# An antibody Fv against an acidic, partly aromatic face of an AsnC family regulator

The site posed a mixed chemical problem. Aspartates and glutamates, which are costly to bury without partners, lay beside tyrosines and a tryptophan that offered flat packing surfaces. The target was an AsnC family transcriptional regulator from Haematobacter, possibly a single domain of it.

Target sequence: MRCIFVQLRCTPGKTYAVADAIYDREVVSELYSTSGEWDLLAKIYIPEEEDTGRWLADNLFDIADIQRSLTTMTFKAF

Starting Fv: VH: QVQLQQPGTELVKPGASVKLSCKASGYIFYFDRIHWVKQRPGQGLEWIGHIKIYDGKTNYNEKFKRMATLTVDKSSSTAYMQLSSLTSEDSAVYYCARFNRFGIQRIHYWGQGTSVTVSS VL: EIQMTQTTSSLSASLGDRVTISCRASQDVSYRLNWYQQKPDGTVKLLIYYTSLLASGVPSRFSGSGSGTDYSLTISNLEQEDIATYFCQQRYNYLTTFGGGTKLEIK

Co-folded model of the target and the binder:
């Protein structure tokens, strides 16, 4: 499994609706509301054989009211 | 520790209704849903529907929509399923399940099931 | 409605064996496939979610694989506690459905 982090900016007033939709996907291991430029932070494990961009498109980015995203790839856990 | 408590057995006459309870203990997340699943003896599992604990919003399997009604008492963290107009085909074990998604660990919590017997 | 088929309803194996349980969906479920274990006492536990991700506390001898319409659960080094019925579940749409189950017995 490959670990990535995704930050999401949601339509104003829609953050809980987005979080509710993410809750049903069962692929996000941890989800936090955050302050500042981003509304949500997701920790995600992806199968090693999966393309990250396609995986996100198929499993996360089809949710309504996601305006922007920032994906952080990881290389090594210490 | 999160647990779901269900009564073990309900005996019901044909044509009657029964209200099954599912009491959640432990921390309840804002987005938590209680799912209900039917299992007839020697059979597989059938999803009936779910209800969100905090707002009472429901989704049903259309097959069960005419006979099952899901409710929740948020103050006691108890979900209910009322089954109406029961026949012998409704004799089954009915599970409630909570799919914990937020936080540290992926664990689904299932109640022990309530065995409903419909007999004259 | 998406139908889930487990063609093998019952399976016998020996301790230490490697067994594979199959599940077929009536349409592509895009990896949204879970596996559950139901012990003889009726206790149900999640084993695998999203095709291959291990649920918390599940031994690594359980593994899942598949894509599209065809999925499988593999149990390596079979132990006595693995006597159970195994169900697949699709979570592709809100109308979640289960396979008919595969009962595993040890001889």
């Amino acid at each position: 499994m490959r670990c990535i982090f995704v930050q999401l900016r949601c339509t104003p007033g829609k953050t809980y609706a987005v979080a509710d939709a993410i809750y049903d996907r069962e692929v996000v291991s941890e989800l936090y509301s955050t302050s500042g430029e981003w509304d949500l932070l997701a920790k995600i494990y992806i199968p090693e054989e999966e393309d990250t961009g396609r995986w996100l498109a198929d499993n996360l980015f089809d949710i309504a009211d996601i305006q922007r995203s920032l994906t952080t790839m990881t290389f090594k856990a210490f | 520790q999160v647990q779901l408590q269900q009564p073990g057995t309900e005996l019901v006459k044909p044509g009657a209704s029964v209200k099954l309870s599912c009491k959640a203990s432990g921390y309840i997340f804002y987005f938590d849903r209680i799912h209900w699943v039917k299992q007839r003896p020697g059979q597989g599992l059938e999803w009936i529907g779910h209800i969100k604990i905090y707002d009472g919003k429901t989704n049903y399997n259309e097959k069960f929509k005419r006979m099952a009604t899901l409710t929740v008492d948020k103050s006691s963290s108890t979900a209910y399923m009322q089954l109406s107009s029961l026949t012998s085909e409704d004799s089954a074990v009915y599970y409630c399940a909570r799919f914990n998604r937020f936080g540290i660990q992926r664990i689904h919590y299932w109640g022990q099931g309530t065995s409903v017997t419909v007999s004259s | 409605e998406i139908q889930m088929t487990q063609t093998t309803s019952s399976l016998s194996a020996s301790l230490g064996d490697r067994v594979t349980i199959s599940c077929r969906a009536s349409q592509d479920v895009s990896y949204r496939l879970n596996w559950y274990q139901q012990k003889p006492d009726g206790t149900v536990k999640l084993l695998i979610y999203y095709t291959s991700l291990l649920a918390s506390g599940v031994p690594s001898r359980f593994s899942g694989s598949g894509s599209g319409t065809d999925y499988s659960l593999t149990i390596s080094n079979l132990e006595q506690e693995d006597i159970a019925t195994y169900f697949c579940q699709q979570r592709y749409n809100y109308l979640t459905t289960f396979g008919g189950g595969t009962k595993l017995e040890i001889k």

All structures and binding outcomes here were computed, and none was checked by experiment. Numbering runs sequentially along each chain, not by an antibody scheme. Each mutant was built on and compared with the template, the best design up to that point.

## CDR-H3 and the light-chain loops

The first mutant combined heavy-chain F to A at position 102, heavy-chain Q to H at position 105 and light-chain R to S at position 91. The modelled interaction got stronger. In CDR-H3, F102 had packed on target Y23 and L31, whereas the small alanine lay against target V28. Position 105 had no steady contact as either residue. In CDR-L3, serine gave up the arginine's salt bridge to target E26 but still packed there. New hydrogen bonds joined light-chain R32 to the target R25 backbone and light-chain Y49 to target S29. The credit could not be divided from this mutant alone, and all three changes entered the template.

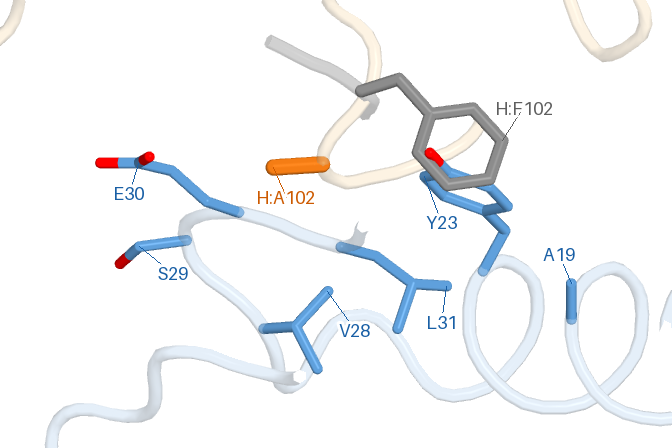
Heavy-chain F to A at position 102 near target Y23, V28 and L31, with the old side chain gray, the new one orange and target residues blue. Dashes in these pictures mark polar contacts in a single prediction; the discussion ignores those that don't recur across predictions.

Heavy-chain R to T at position 101 sharply decreased predicted affinity. The arginine had packed on target Y23. Threonine hydrogen-bonded to target E26 instead, and the bond from light-chain Y49 to target S29 disappeared. A short, neutral side chain probably could not replace a long cation on this acidic surface, and R101 stayed.

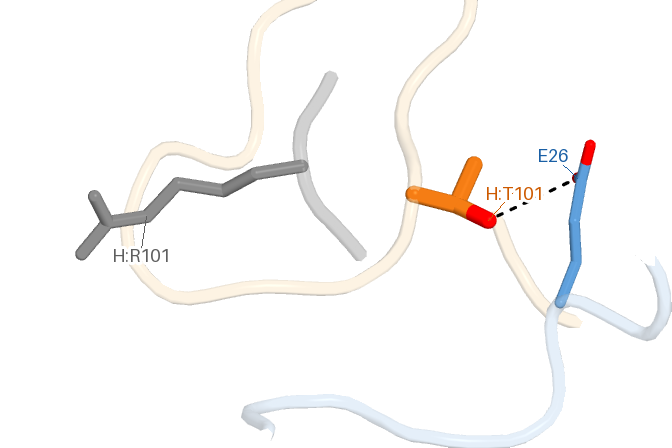
Heavy-chain R to T at position 101 beside target E26, with the old binder laid onto the new pose.

Light-chain A to Q at position 55 was predicted to be tolerated, leaving the design about level. Neither residue at this CDR-L2 position made steady contact with the target. The template kept alanine.

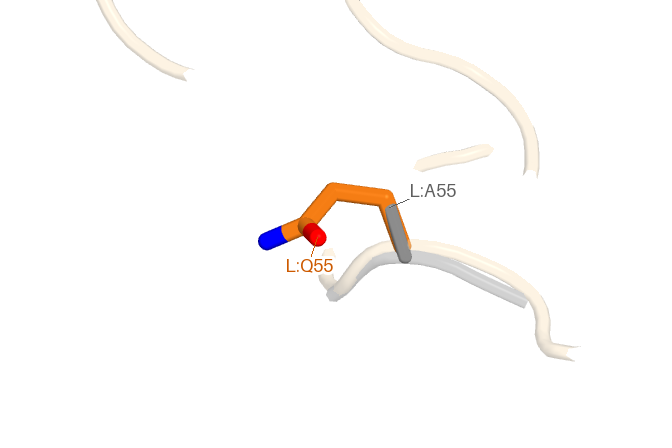
Light-chain A to Q at position 55, with no target residue close enough to be drawn.

With heavy-chain R to N at position 106, the modelled interaction got much weaker. The arginine had only grazed target E26, V28 and S29, and asparagine made no steady contact. However, the light chain also lost its hydrogen bonds to target R25 and S29, and its S91 no longer packed on target E26. R106, which was retained, may have helped seat the neighbouring loops.

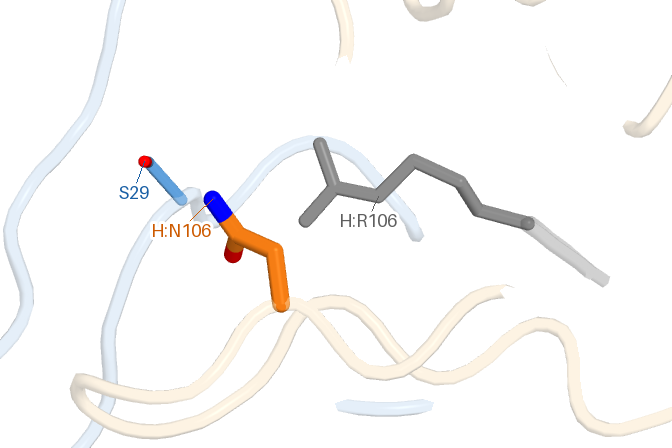
Heavy-chain R to N at position 106 near target S29, with the old binder laid onto the new pose.

Light-chain S to R at position 91, a return to the starting residue, was predicted to be damaging. Where serine had simply packed on target E26, arginine formed salt bridges with target D24 and E26 and a hydrogen bond to the D24 backbone. The bond from light-chain Y49 to target S29 was lost. This reversal isolated serine as the preferred residue in this template, perhaps because arginine's bulk cost more than its ion pairs returned.

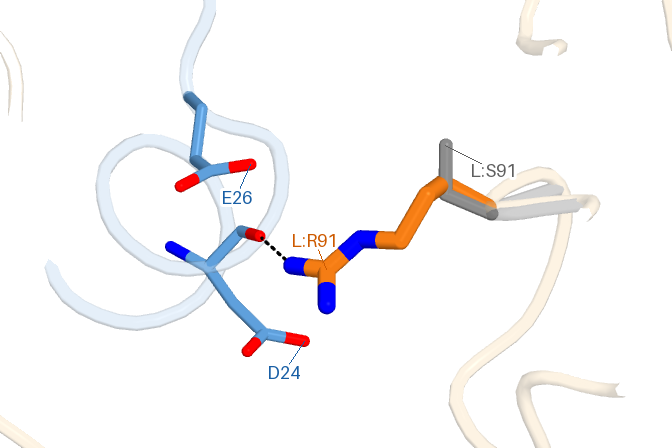
Light-chain S to R at position 91 with target D24 and E26, the old binder laid onto the new pose.

Predicted affinity decreased with heavy-chain I to P at position 104. Isoleucine had brushed target Y23, while proline packed on target Y32, and light-chain Y49 again lost its bond to target S29. Proline restricts the backbone and has no amide hydrogen to donate, either of which may have disturbed CDR-H3. It was not carried forward.

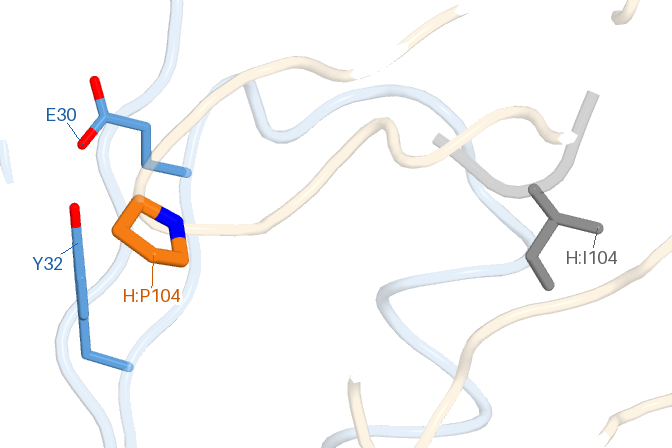
Heavy-chain I to P at position 104 near target E30 and Y32, with the old binder laid onto the new pose.

## Aromatic positions in both chains

The next mutant changed heavy-chain F to W at position 29, Y to W at position 30 and F to W at position 31. The modelled interaction got weaker. F31 had spread across target Y16, A19, D20 and Y23, but W31 kept only Y23. Position 30 lost its packing on target Y16, and position 29 its faint touch on target Y23. The larger rings apparently fitted this helix less well as a group, so CDR-H1 stayed as it was.

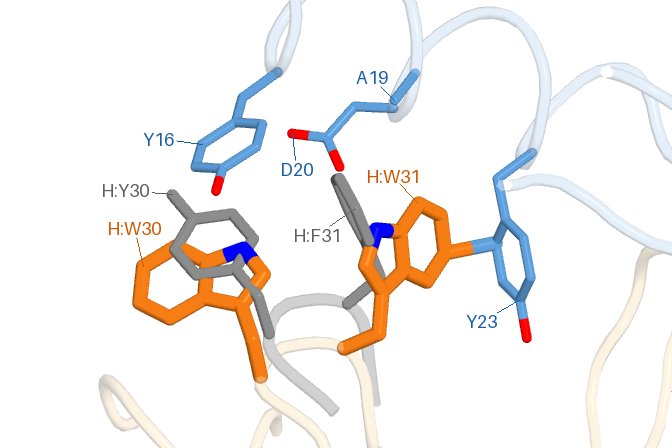
Heavy-chain Y to W at position 30 and F to W at position 31, with target Y16, A19, D20 and Y23.

Light-chain Y to W at position 50 and S to K at position 91 together decreased predicted affinity. Y50 had packed on target M1 and P47 and hydrogen-bonded to target W55, whereas tryptophan packed on P47 and W55. Lysine added a salt bridge to target E26. Meanwhile, the light chain lost its hydrogen bonds to target R25 and S29, and its L53 left target Y45. The result echoed arginine at position 91, although either change could have been responsible. Both were dropped.

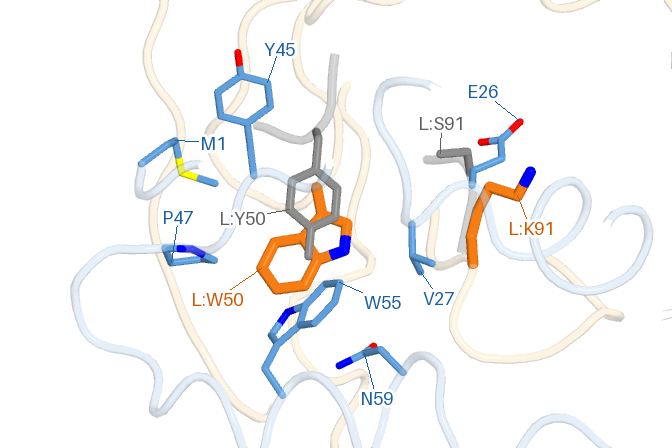
Light-chain Y to W at position 50 and S to K at position 91, with target M1, E26, P47 and W55.

Heavy-chain Y to M at position 30, combined with light-chain R to F at position 32 and L to Y at position 53, was predicted to be severely damaging. Y30 had packed on target Y16 and L53 on target M1 and Y45. R32 had rested on target E26 while hydrogen-bonding to target N59 and the R25 backbone, bonds a phenylalanine side chain cannot make. The mutant could not be placed reliably on the target, so its new contacts were unknown and no single change could be blamed. It was discarded.

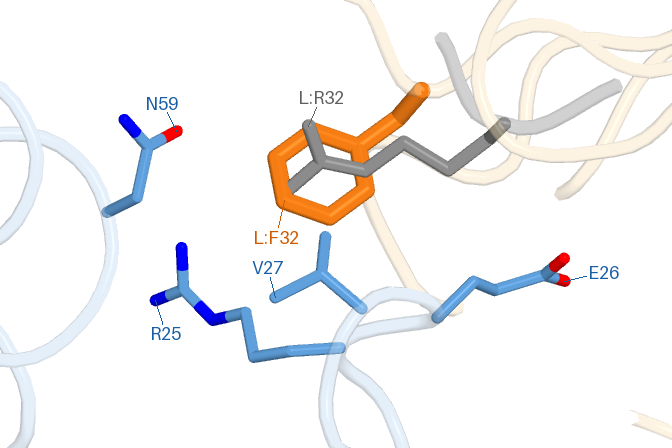
Light-chain R to F at position 32, with target R25, E26, V27 and N59.

## The CDR-H3 arginines

Heavy-chain R to I at position 101 made the modelled interaction weaker. Packing moved from target Y23 to E26, placing a hydrocarbon against an acidic residue, and light-chain R32 lost its bond to the target R25 backbone. Polar threonine and nonpolar isoleucine had both fallen short, suggesting that the retained arginine's reach or charge mattered.

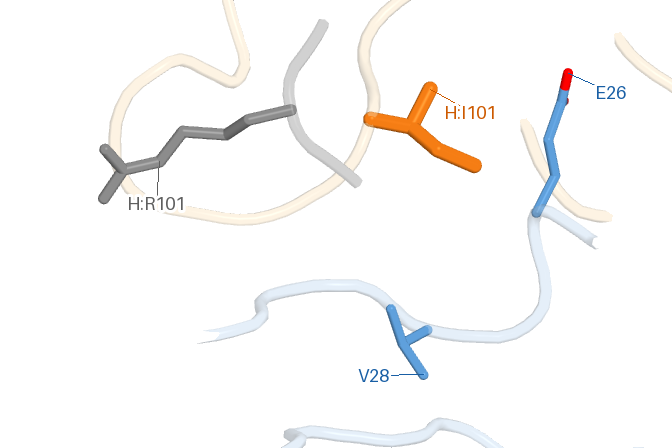
Heavy-chain R to I at position 101 near target E26 and V28, with the old binder laid onto the new pose.

For heavy-chain R to S at position 106, predicted affinity decreased. Of the arginine's light contacts with target E26, V28 and S29, serine kept only the last, and the bond from light-chain Y49 to target S29 broke. Like asparagine, serine lacked the length and positive charge that this position seemed to favor. Arginine remained.

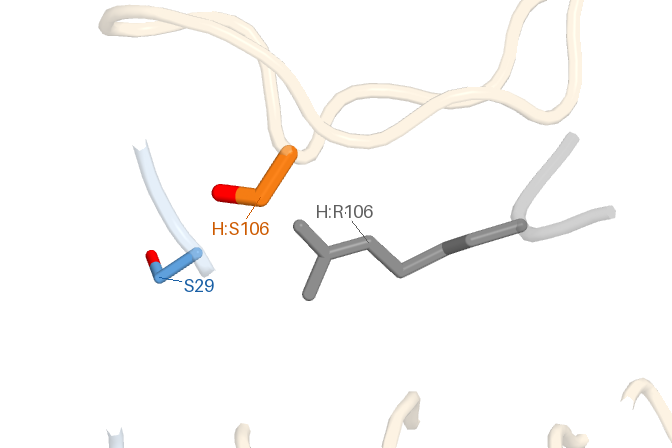
Heavy-chain R to S at position 106 near target S29, with the old binder laid onto the new pose.

## CDR-L2 and the heavy-chain loops

Light-chain Y to F at position 50 was predicted to be advantageous. Removing the hydroxyl replaced the hydrogen bond to target W55 with packing, while the ring stayed on target M1 and P47. Light-chain Y31 gained packing on target E49 and W55, and heavy-chain A102 on target E30. A plain phenyl ring probably settled more easily into this largely nonpolar patch. F50 joined the template.

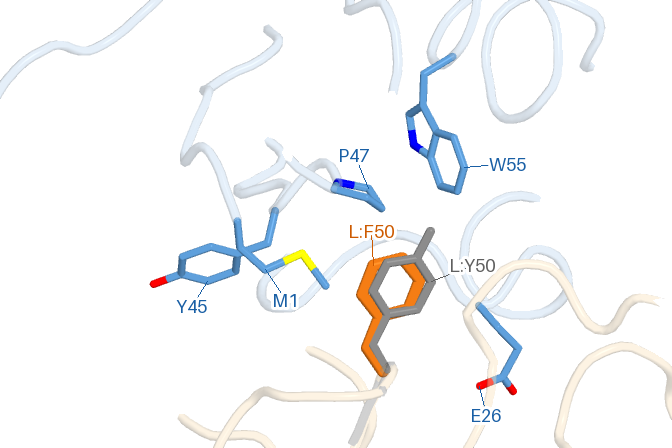
Light-chain Y to F at position 50, with target M1, Y45, P47 and W55.

With heavy-chain F to A at position 99 and I to T at position 104, predicted affinity increased. Position 99 had no steady contact before or after. I104 had by now only skimmed target E30 and Y32, but T104 hydrogen-bonded to the target Y23 and D24 backbones and the D24 side chain, and through its own backbone to target E26. Light-chain Y49 also gained packing on target S29. Threonine keeps isoleucine's branching and adds a hydroxyl, which plausibly suited this polar helix end. Both changes were carried forward.

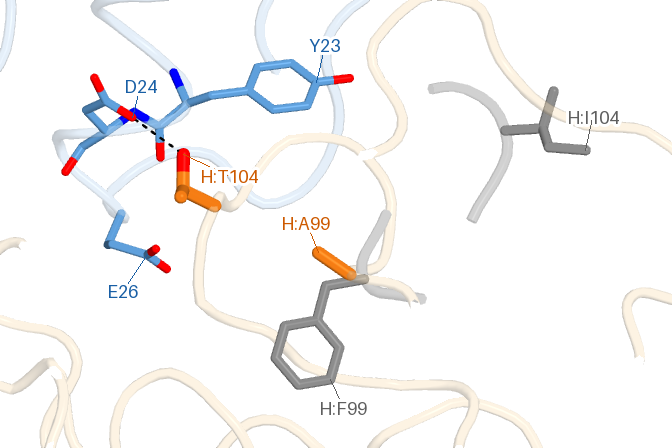
Heavy-chain F to A at position 99 and I to T at position 104, with target Y23, D24 and E26 and the old binder laid onto the new pose.

The modelled interaction got far weaker with light-chain L to D at position 53. Leucine had packed on target Y45, which aspartate scarcely reached. Light-chain Y31 lost its packing on target E49 and W55, and new CDR-H3 contacts did not compensate. A carboxylate was probably a poor match for an aromatic patch on an already acidic face. Leucine stayed.

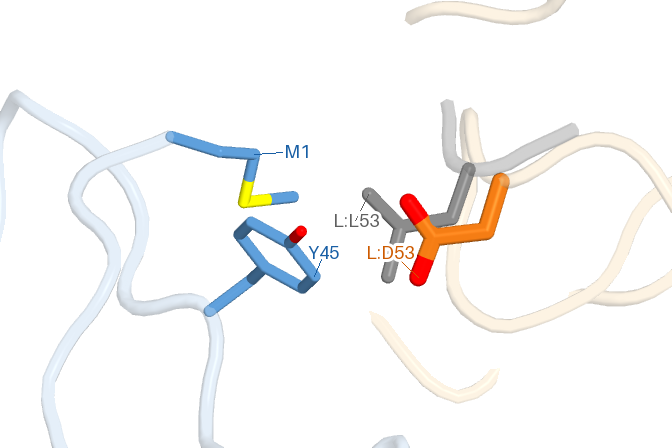
Light-chain L to D at position 53, with target M1 and Y45.

Reverting heavy-chain T to I at position 104 was predicted to be damaging. Isoleucine packed on target Y23 and kept the backbone bond to target E26, but the hydrogen bonds to Y23 and D24 vanished. With A99 still present, this showed that threonine itself contributed, most likely through its hydroxyl. T104 was kept.

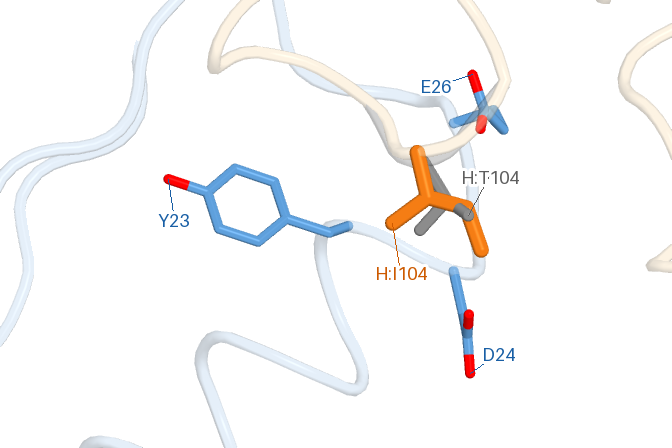
Heavy-chain T to I at position 104, with target Y23, D24 and E26.

Heavy-chain Y to R at position 30, with light-chain S to V at position 52 and L to T at position 53, greatly decreased predicted affinity. R30 still packed on target Y16, and V52 packed on target M1, which serine had only brushed. T53, however, lost target Y45, while light-chain Y31 left target E49 and light-chain Y49 left target S29. This fitted a need for leucine's nonpolar reach, though the changes were not separated. None was kept.

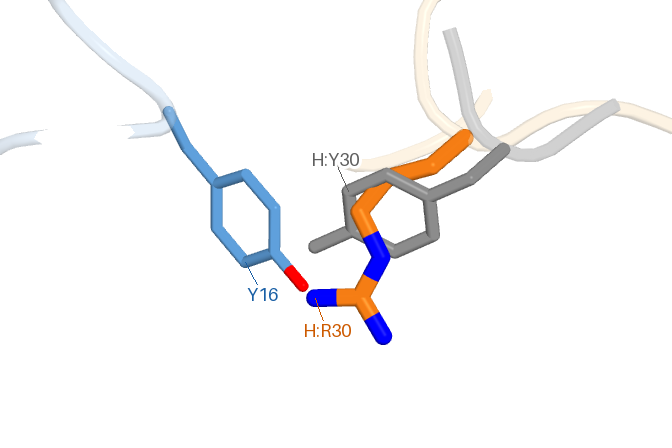
Heavy-chain Y to R at position 30 beside target Y16.

## What this target wants from a binder

The best design carried heavy-chain A99, A102, T104 and H105 with light-chain F50 and S91. Its modelled interaction was far stronger than that of the starting Fv, and its interface was predicted with confidence.

Final Fv: VH: QVQLQQPGTELVKPGASVKLSCKASGYIFYFDRIHWVKQRPGQGLEWIGHIKIYDGKTNYNEKFKRMATLTVDKSSSTAYMQLSSLTSEDSAVYYCARANRAGTHRIHYWGQGTSVTVSS VL: EIQMTQTTSSLSASLGDRVTISCRASQDVSYRLNWYQQKPDGTVKLLIYFTSLLASGVPSRFSGSGSGTDYSLTISNLEQEDIATYFCQQSYNYLTTFGGGTKLEIK

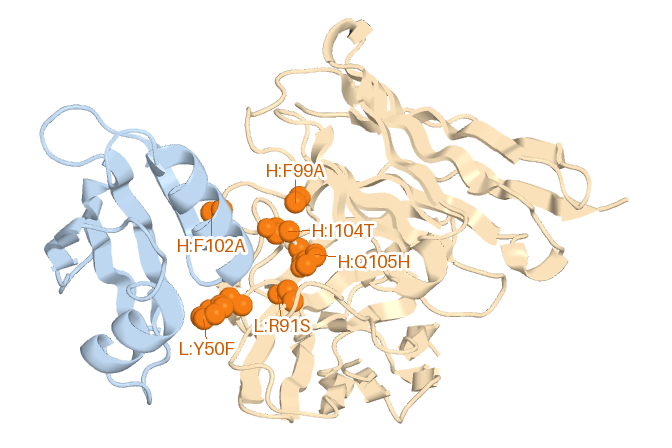
The whole final complex, with the target pale blue, the binder pale orange and side chains that differ from the start as orange spheres.

At the acidic centre, the predictions favored a small hydrogen-bonding residue, heavy-chain T104, against target Y23, D24 and E26, with a compact light-chain S91 beside E26. They also favored keeping heavy-chain R101 and R106, although direct contacts explained little of their value. Heavy-chain R33 and K52 paired with target D20, and R33 also with D24, but neither was varied. Light-chain R32 bonded to target R25 and N59.

On the flanks, the predictions favored moderately sized aromatic and nonpolar side chains: heavy-chain Y30 and F31 along the helix bearing target Y16, light-chain F50 on target M1, P47 and W55, and light-chain L53 on target Y45.

They disfavored shorter neutral replacements for the CDR-H3 arginines, proline or isoleucine at heavy-chain 104, a run of tryptophans in CDR-H1, aspartate at light-chain 53, and a long cation at light-chain 91, even when it formed salt bridges.